Interviewer: The target is a RelE/ParE family toxin from an Oscillospiraceae type II toxin-antitoxin system: MVYSVVVTDAAACDLDSILNYLVEQLHTPKAAVDLMTEYNEILDNLERYPYMFEESRISVRRKATYHKFLLGKYVGLYQVDETEKCVTIARIFHGSQNYQKYL

The starting nanobody, numbered sequentially along its chain, is: DVQLVESGGGLVQPGGSLRLSCAASGFTISDFVLSWFRQAPGKEREFIGAILYYGSFAYYADSEKGRFTISRDNSKNTLYLQMNSLRPEDTAVYYCAAGTRLDARRPEKVDYWGQGTLVTVSS

A model of the two together, with the target as the first chain:
Amino acid sequence: MVYSVVVTDAAACDLDSILNYLVEQLHTPKAAVDLMTEYNEILDNLERYPYMFEESRISVRRKATYHKFLLGKYVGLYQVDETEKCVTIARIFHGSQNYQKYL
Amino acid sequence: DVQLVESGGGLVQPGGSLRLSCAASGFTISDFVLSWFRQAPGKEREFIGAILYYGSFAYYADSEKGRFTISRDNSKNTLYLQMNSLRPEDTAVYYCAAGTRLDARRPEKVDYWGQGTLVTVSS
């Protein structure tokens, strides 16, 4: 059973900003490549195991189910639509941020 | 309804340059990582490079570093490939692709393919 995995405009913007920061501000293109590799592995896992990552505590406050994954020092949030067999990556942000504000 | 259409291919002399375009219709490219692939006669389709959703990060196959530049213009729904210092071994059909993966290197992960444009590098 394979789920489709899609990325929202917001999550796409988050990813572009993170990778640009690593390359242009920190001058660590190796870190950017490593993050890309880890992200792609997470998406591969989500296609087959959409529930392998824990539910986020934000789910209680938002009355919607979110799961989270770790990506280096960043946190990704996603939802699963069982009817459409679709995983949607909602946001990716720094782990020290209050990510409730970004949803 | 959904289409990716490549253009700009043709005959060019070794050492020359070409700029390929890939126009999308029926969907918005800002939702996708965009990539270029090529397929030479008798070979498997190979990855050239990809560019992120808003163009702030692009990455390339090691063999193509320094000669090729990928760019995108989301306002024109168009992807570009600038190829410089072309060699006879660059002769291939060039395909644009759209997918959700950051590296888009796996043909099986591509959501939409273009029909291809032929580039011939010959004296």

Designer: All structures and outcomes here are computed predictions, untested by experiment.

Interviewer: Does predicted binding get worse or better with R106→F in the binder's CDR3?

Designer: Better, most likely. The starting design has no reliable pose, whereas this variant settles with F106 grazing target N40. So light a touch hardly explains the gain. This becomes the template, the best design so far, on which trials build.

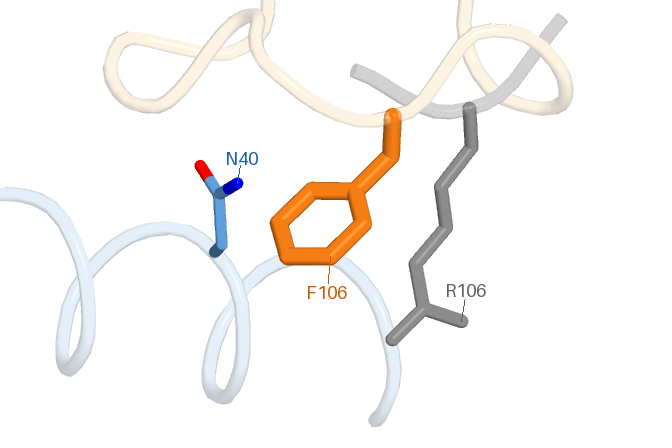
R106→F beside target N40, with the old side chain gray, the new orange and the target blue. In every panel, a dashed line is a polar contact in that particular model; some don't hold up in repeat predictions, and the text doesn't count them.

Interviewer: Tell me whether G55→N with S56→Y, in CDR2, binds better or worse than the template.

Designer: Far worse, by prediction. In the template, both backbones and the serine hydroxyl hydrogen-bond to target D16, and S56 rests against target N20. The variant cannot be placed reliably, perhaps because the replacements distort the loop around D16.

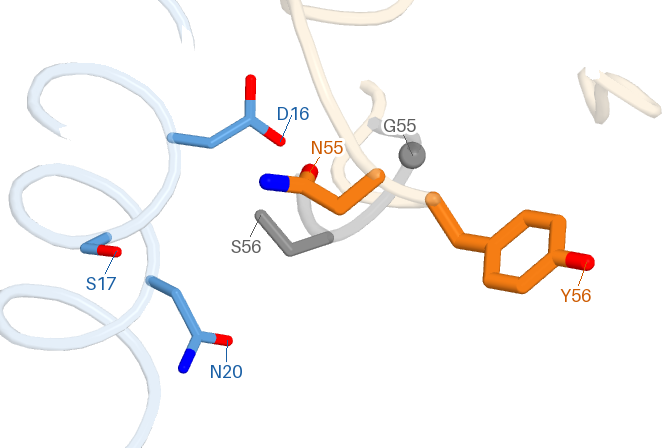
G55→N and S56→Y laid onto the template's pose, near target D16, S17 and N20.

Interviewer: Do Y53→R, Y54→D and S56→H make this a weaker binder?

Designer: Yes, a much weaker one is predicted, with no dependable pose. Between them, the tyrosines cover target A12, C13, L15 and D16. Charged replacements may suit that partly nonpolar patch poorly, though position 56 could also contribute.

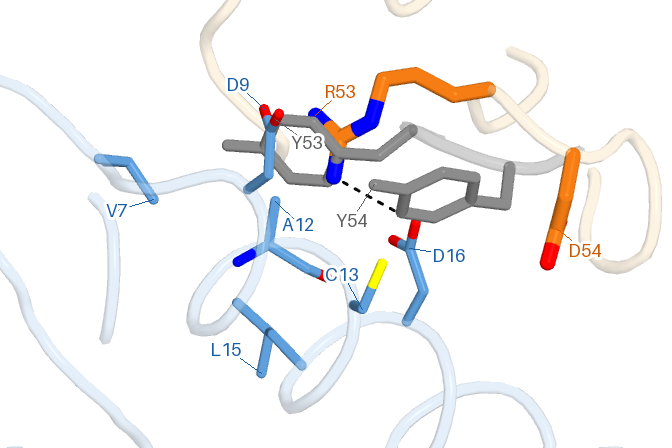
Y53→R and Y54→D near target A12, C13, L15 and D16.

Interviewer: Evaluate G55→Y alone: better binder, worse binder, or equivalent?

Designer: A far worse binder is expected, and its placement is uncertain. Glycine allows backbone shapes that other residues resist, which may be what lets G55 hydrogen-bond to target D16.

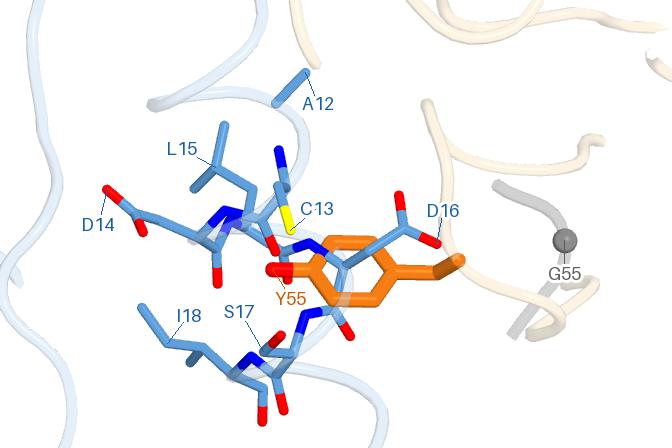
G55→Y laid onto the template's pose, along target A12 through I18.

Interviewer: Does binding get worse or better with L102→V in CDR3?

Designer: Worse, most likely. L102 nestles against target L15, M36 and Y39, while the variant has no clear pose. Valine is also hydrophobic, but probably too short to fill that patch.

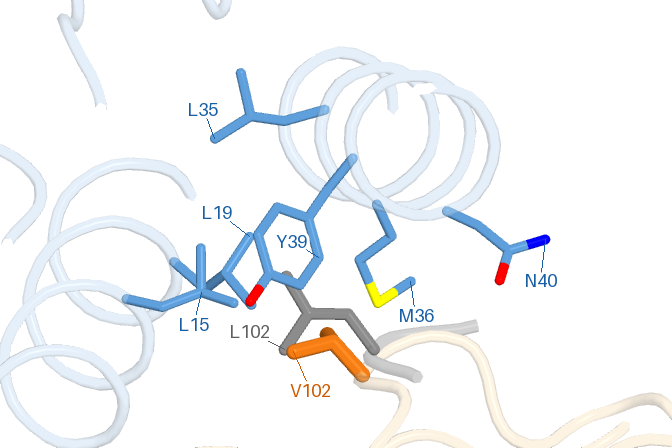
L102→V near target L15, M36 and Y39.

Interviewer: Do G55→D, S56→G and F106→R leave binding better or worse than the template's?

Designer: Far worse, as modelled, with no settled pose. This reverses the earlier gain at 106, removes the hydroxyl bonding to target D16 and puts a negative charge near that aspartate. Any of these could hurt.

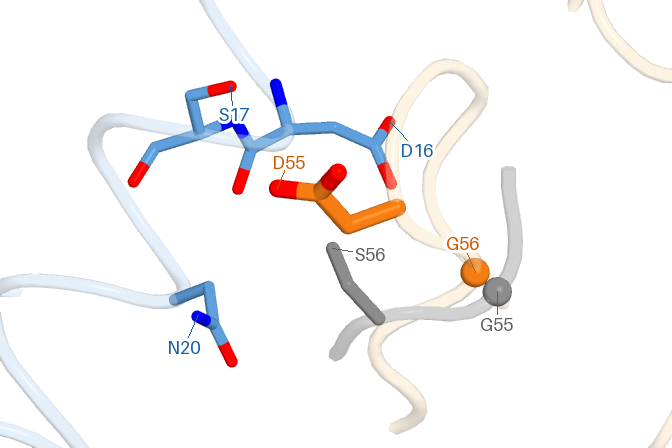
G55→D and S56→G laid onto the template's pose, near target D16, S17 and N20.

Interviewer: Do L52→V and S56→D weaken the binder?

Designer: Yes, greatly, the prediction says, and no trustworthy pose emerges. Binder L52 lies against target D16 and L19. Valine may fall short there, while aspartate at 56 may repel the D16 that serine bonds to.

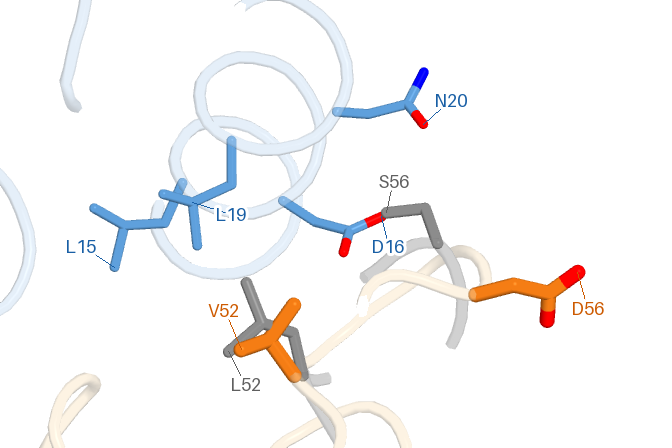
L52→V and S56→D near target D16, L19 and N20.

Interviewer: Evaluate R101→D in CDR3: better, worse, or equivalent?

Designer: Far worse, by prediction. R101 forms salt bridges with target D44 and E47, leans on N40 and L43, and hydrogen-bonds to N40's backbone. Reversing the charge presumably turns attraction into repulsion, and the pose becomes uncertain.

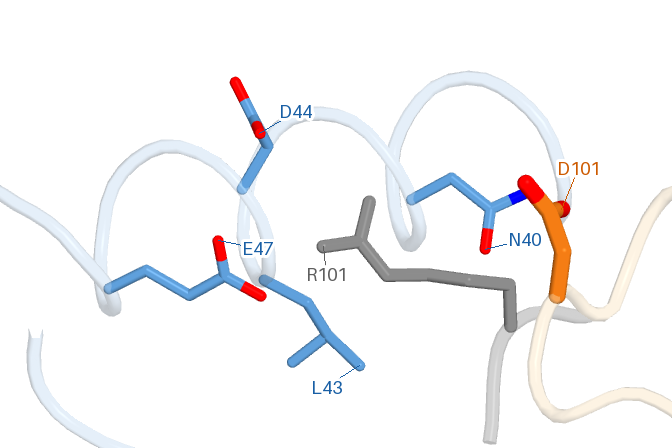
R101→D near target N40, L43, D44 and E47.

Interviewer: Is binding worse or better with L52→V and G55→K?

Designer: Much worse, most likely, with no reliable placement. Lysine might seem a good partner for target D16, but position 55 binds it through the backbone, where glycine's flexibility probably matters more than charge. Valine may also lose contact with target L19.

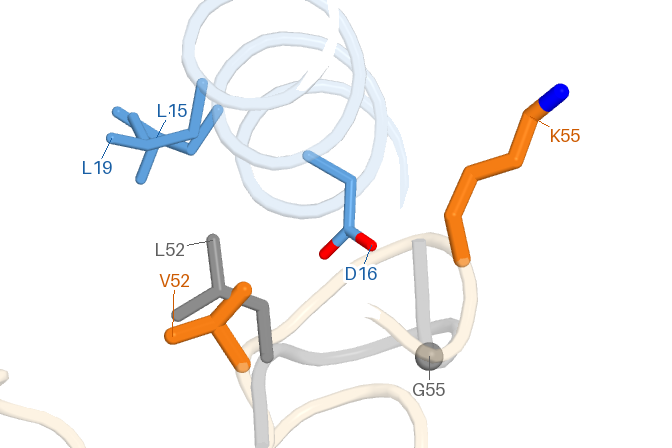
L52→V and G55→K laid onto the template's pose, near target L15, D16 and L19.

Interviewer: Tell me whether Y54→L, S56→R and F57→Y leave binding better or worse.

Designer: Far better, as predicted, making this the template. R56 keeps the backbone bond to target D16, trades serine's other bonds there for packing, and hydrogen-bonds to target S17. L54 retains target C13 and D16 but leaves A12, and Y57 covers target L19, V23 and M36 as phenylalanine does. Binder K109 loses its salt bridge to target E47. Arginine's reach may help, but no replacement is isolated.

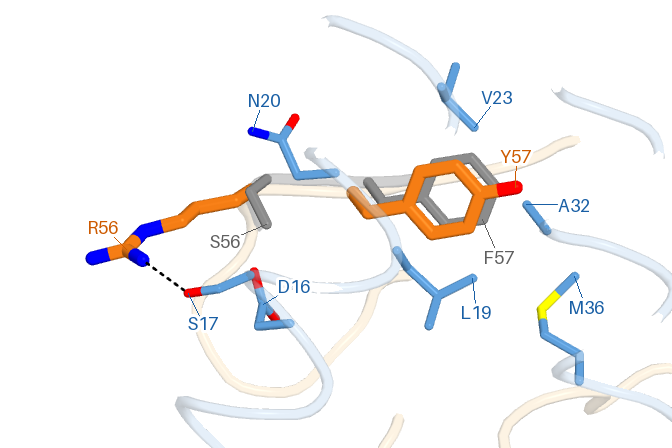
S56→R and F57→Y near target D16, S17, L19, V23 and M36.

Interviewer: Does D103→I in CDR3 make a weaker binder?

Designer: Yes, far weaker in the prediction, with no convincing pose. D103 touches target M36, and its backbone hydrogen-bonds to target N40. Isoleucine looks suited to methionine, but its branched side chain may disturb the loop's shape.

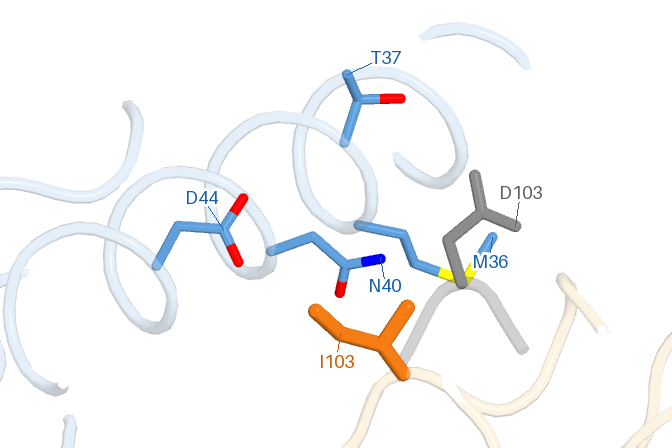
D103→I laid onto the template's pose, near target M36, T37, N40 and D44.

Interviewer: Evaluate L52→I, L54→N and R56→N: better, worse, or equivalent?

Designer: Far worse, as computed, and the placement is unresolved. The template's leucines press against target C13, D16 and L19, and R56 reaches target S17. Altered branching at 52 and short polar asparagines may loosen that fit.

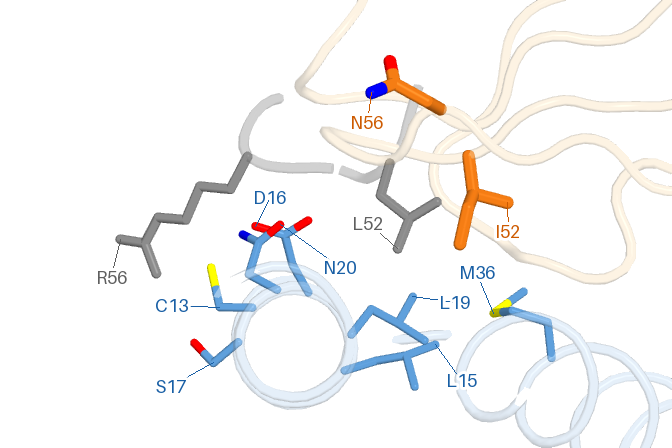
L52→I and R56→N near target D16, S17, L19 and N20.

Interviewer: Does binding get worse or better with S30→R, Y53→V and T100→Y, one in each CDR?

Designer: Much worse, most likely, without a dependable pose. S30 only brushes target A12, and T100 skims target V5, Y39 and L43, whereas Y53 sits against target V7, A12 and L15. Losing that ring or crowding position 100 could be responsible, but the effects cannot be separated.

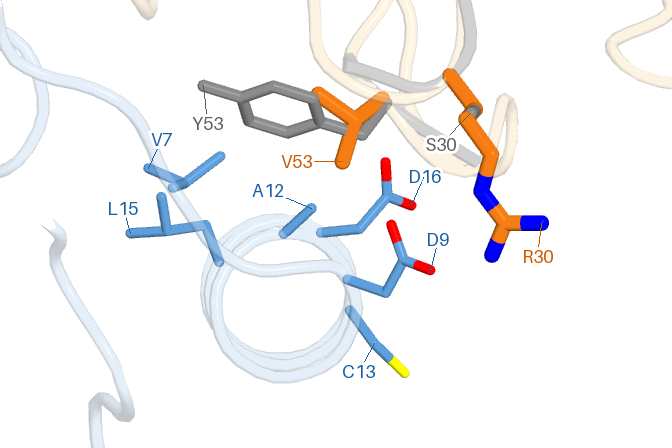
S30→R and Y53→V laid onto the template's pose, near target V7, D9, A12 and L15.

Interviewer: Does S30→R with L54→Y bind better or worse than the template?

Designer: Better, by prediction, and both carry forward. R30 gains a salt bridge with target D9 and a hydrogen bond to V7's backbone. The restored Y54 hydrogen-bonds to D9 and regains target A12, while binder D31 no longer sits near D9's like charge. The pair plausibly complements that acidic spot, though neither earns sole credit.

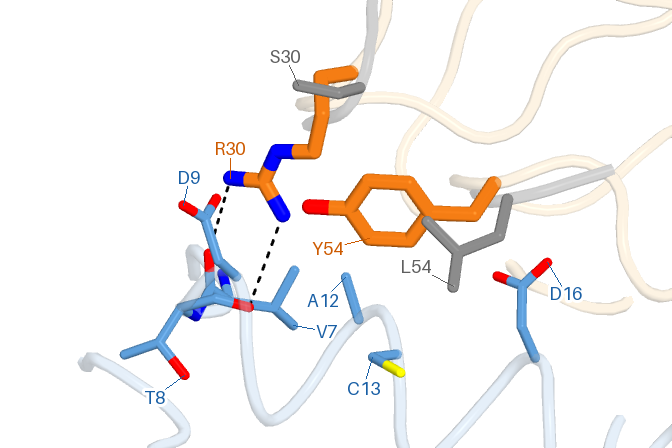
S30→R and L54→Y near target V7, D9, A12 and C13.

Interviewer: Do Y57→F and L102→A weaken the binder?

Designer: Yes, predicted binding is far weaker. A102 keeps target Y39 but loses L15, M36 and the backbone bond to N40. F57 swaps target M36 for A32 and adds a backbone bond to D16. Binder R30 and Y53 both lose target V7, and new contacts, including binder R105 with target T37, fail to compensate. Given the valine result, shrinking 102 is the likelier cause.

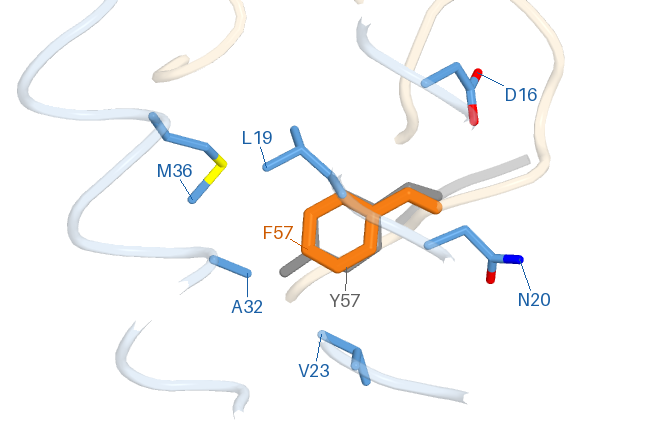
Y57→F near target L19, V23, A32 and M36.

Interviewer: Evaluate Y53→H with R56→T: better, worse, or equivalent?

Designer: A worse binder is expected. Both new side chains hydrogen-bond to target D16, but position 53 loses target V7, and position 56 loses target S17 and its packing against D16. Extra bonds to D16 apparently cannot replace that broader coverage.

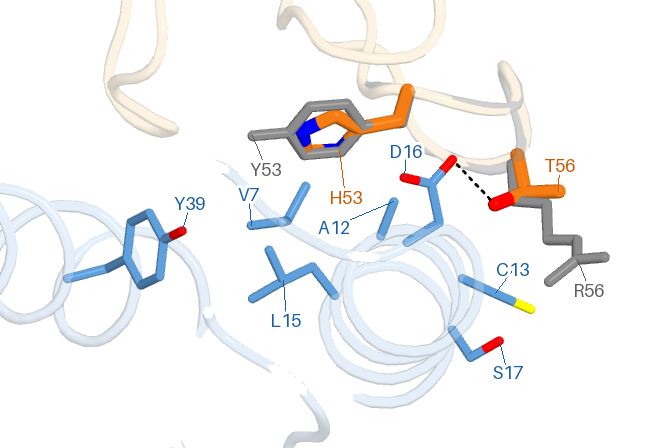
Y53→H and R56→T near target V7, A12, D16 and S17.

Interviewer: Does binding get worse or better with Y53→P?

Designer: Much worse, most likely, with no credible pose. Proline lacks the amide hydrogen probably needed for the backbone bond to target D16, as well as the aromatic ring that meets target V7 and A12.

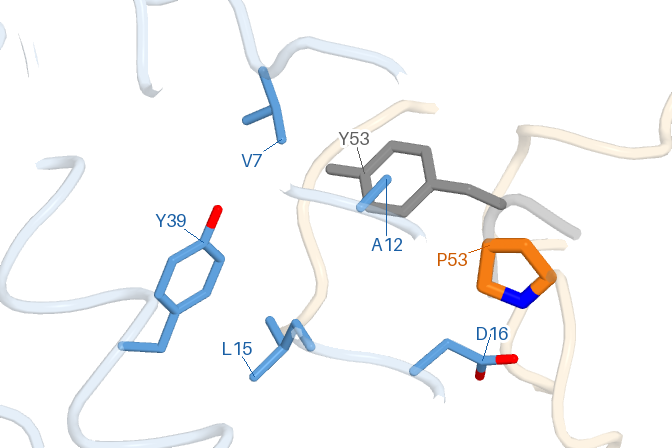
Y53→P near target V7, A12 and D16.

Interviewer: Which design comes out best overall?

Designer: The template carrying S30→R, S56→R, F57→Y and R106→F, predicted to bind far better than the start, with a confidently modelled interface: DVQLVESGGGLVQPGGSLRLSCAASGFTIRDFVLSWFRQAPGKEREFIGAILYYGRYAYYADSEKGRFTISRDNSKNTLYLQMNSLRPEDTAVYYCAAGTRLDARFPEKVDYWGQGTLVTVSS

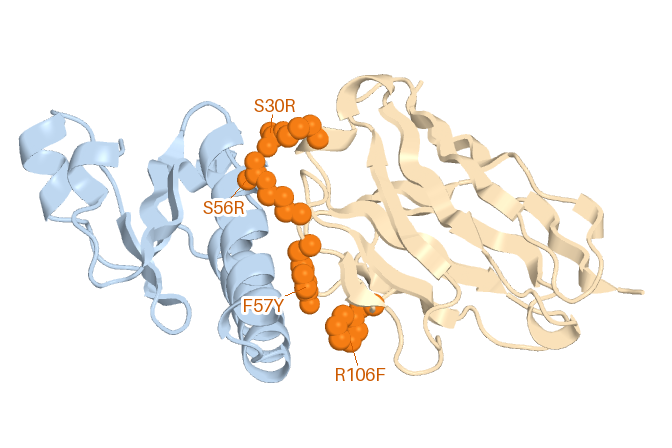
The final complex, target pale blue and binder pale orange, with side chains that differ from the start as orange spheres.

Interviewer: What does this target want from a binder?

Designer: The predictions favor a CDR2 whose backbone, from 53 through 56, hydrogen-bonds to target D16, with glycine at 55. Around it they favor leucine at 52 and tyrosines at 53, 54 and 57 to cover the nonpolar surface. Long arginines at 30 and 56 reach target D9 and S17 respectively, although their support comes only from combined replacements.

In CDR3, they favor a positive R101 facing target D44 and E47, a full-sized hydrophobic L102 against target L15, M36 and Y39, a retained D103, and phenylalanine over arginine at 106. They argue against replacing G55, putting proline at 53, shortening 102, reversing the charge at 101, or giving up packing merely to add hydrogen bonds.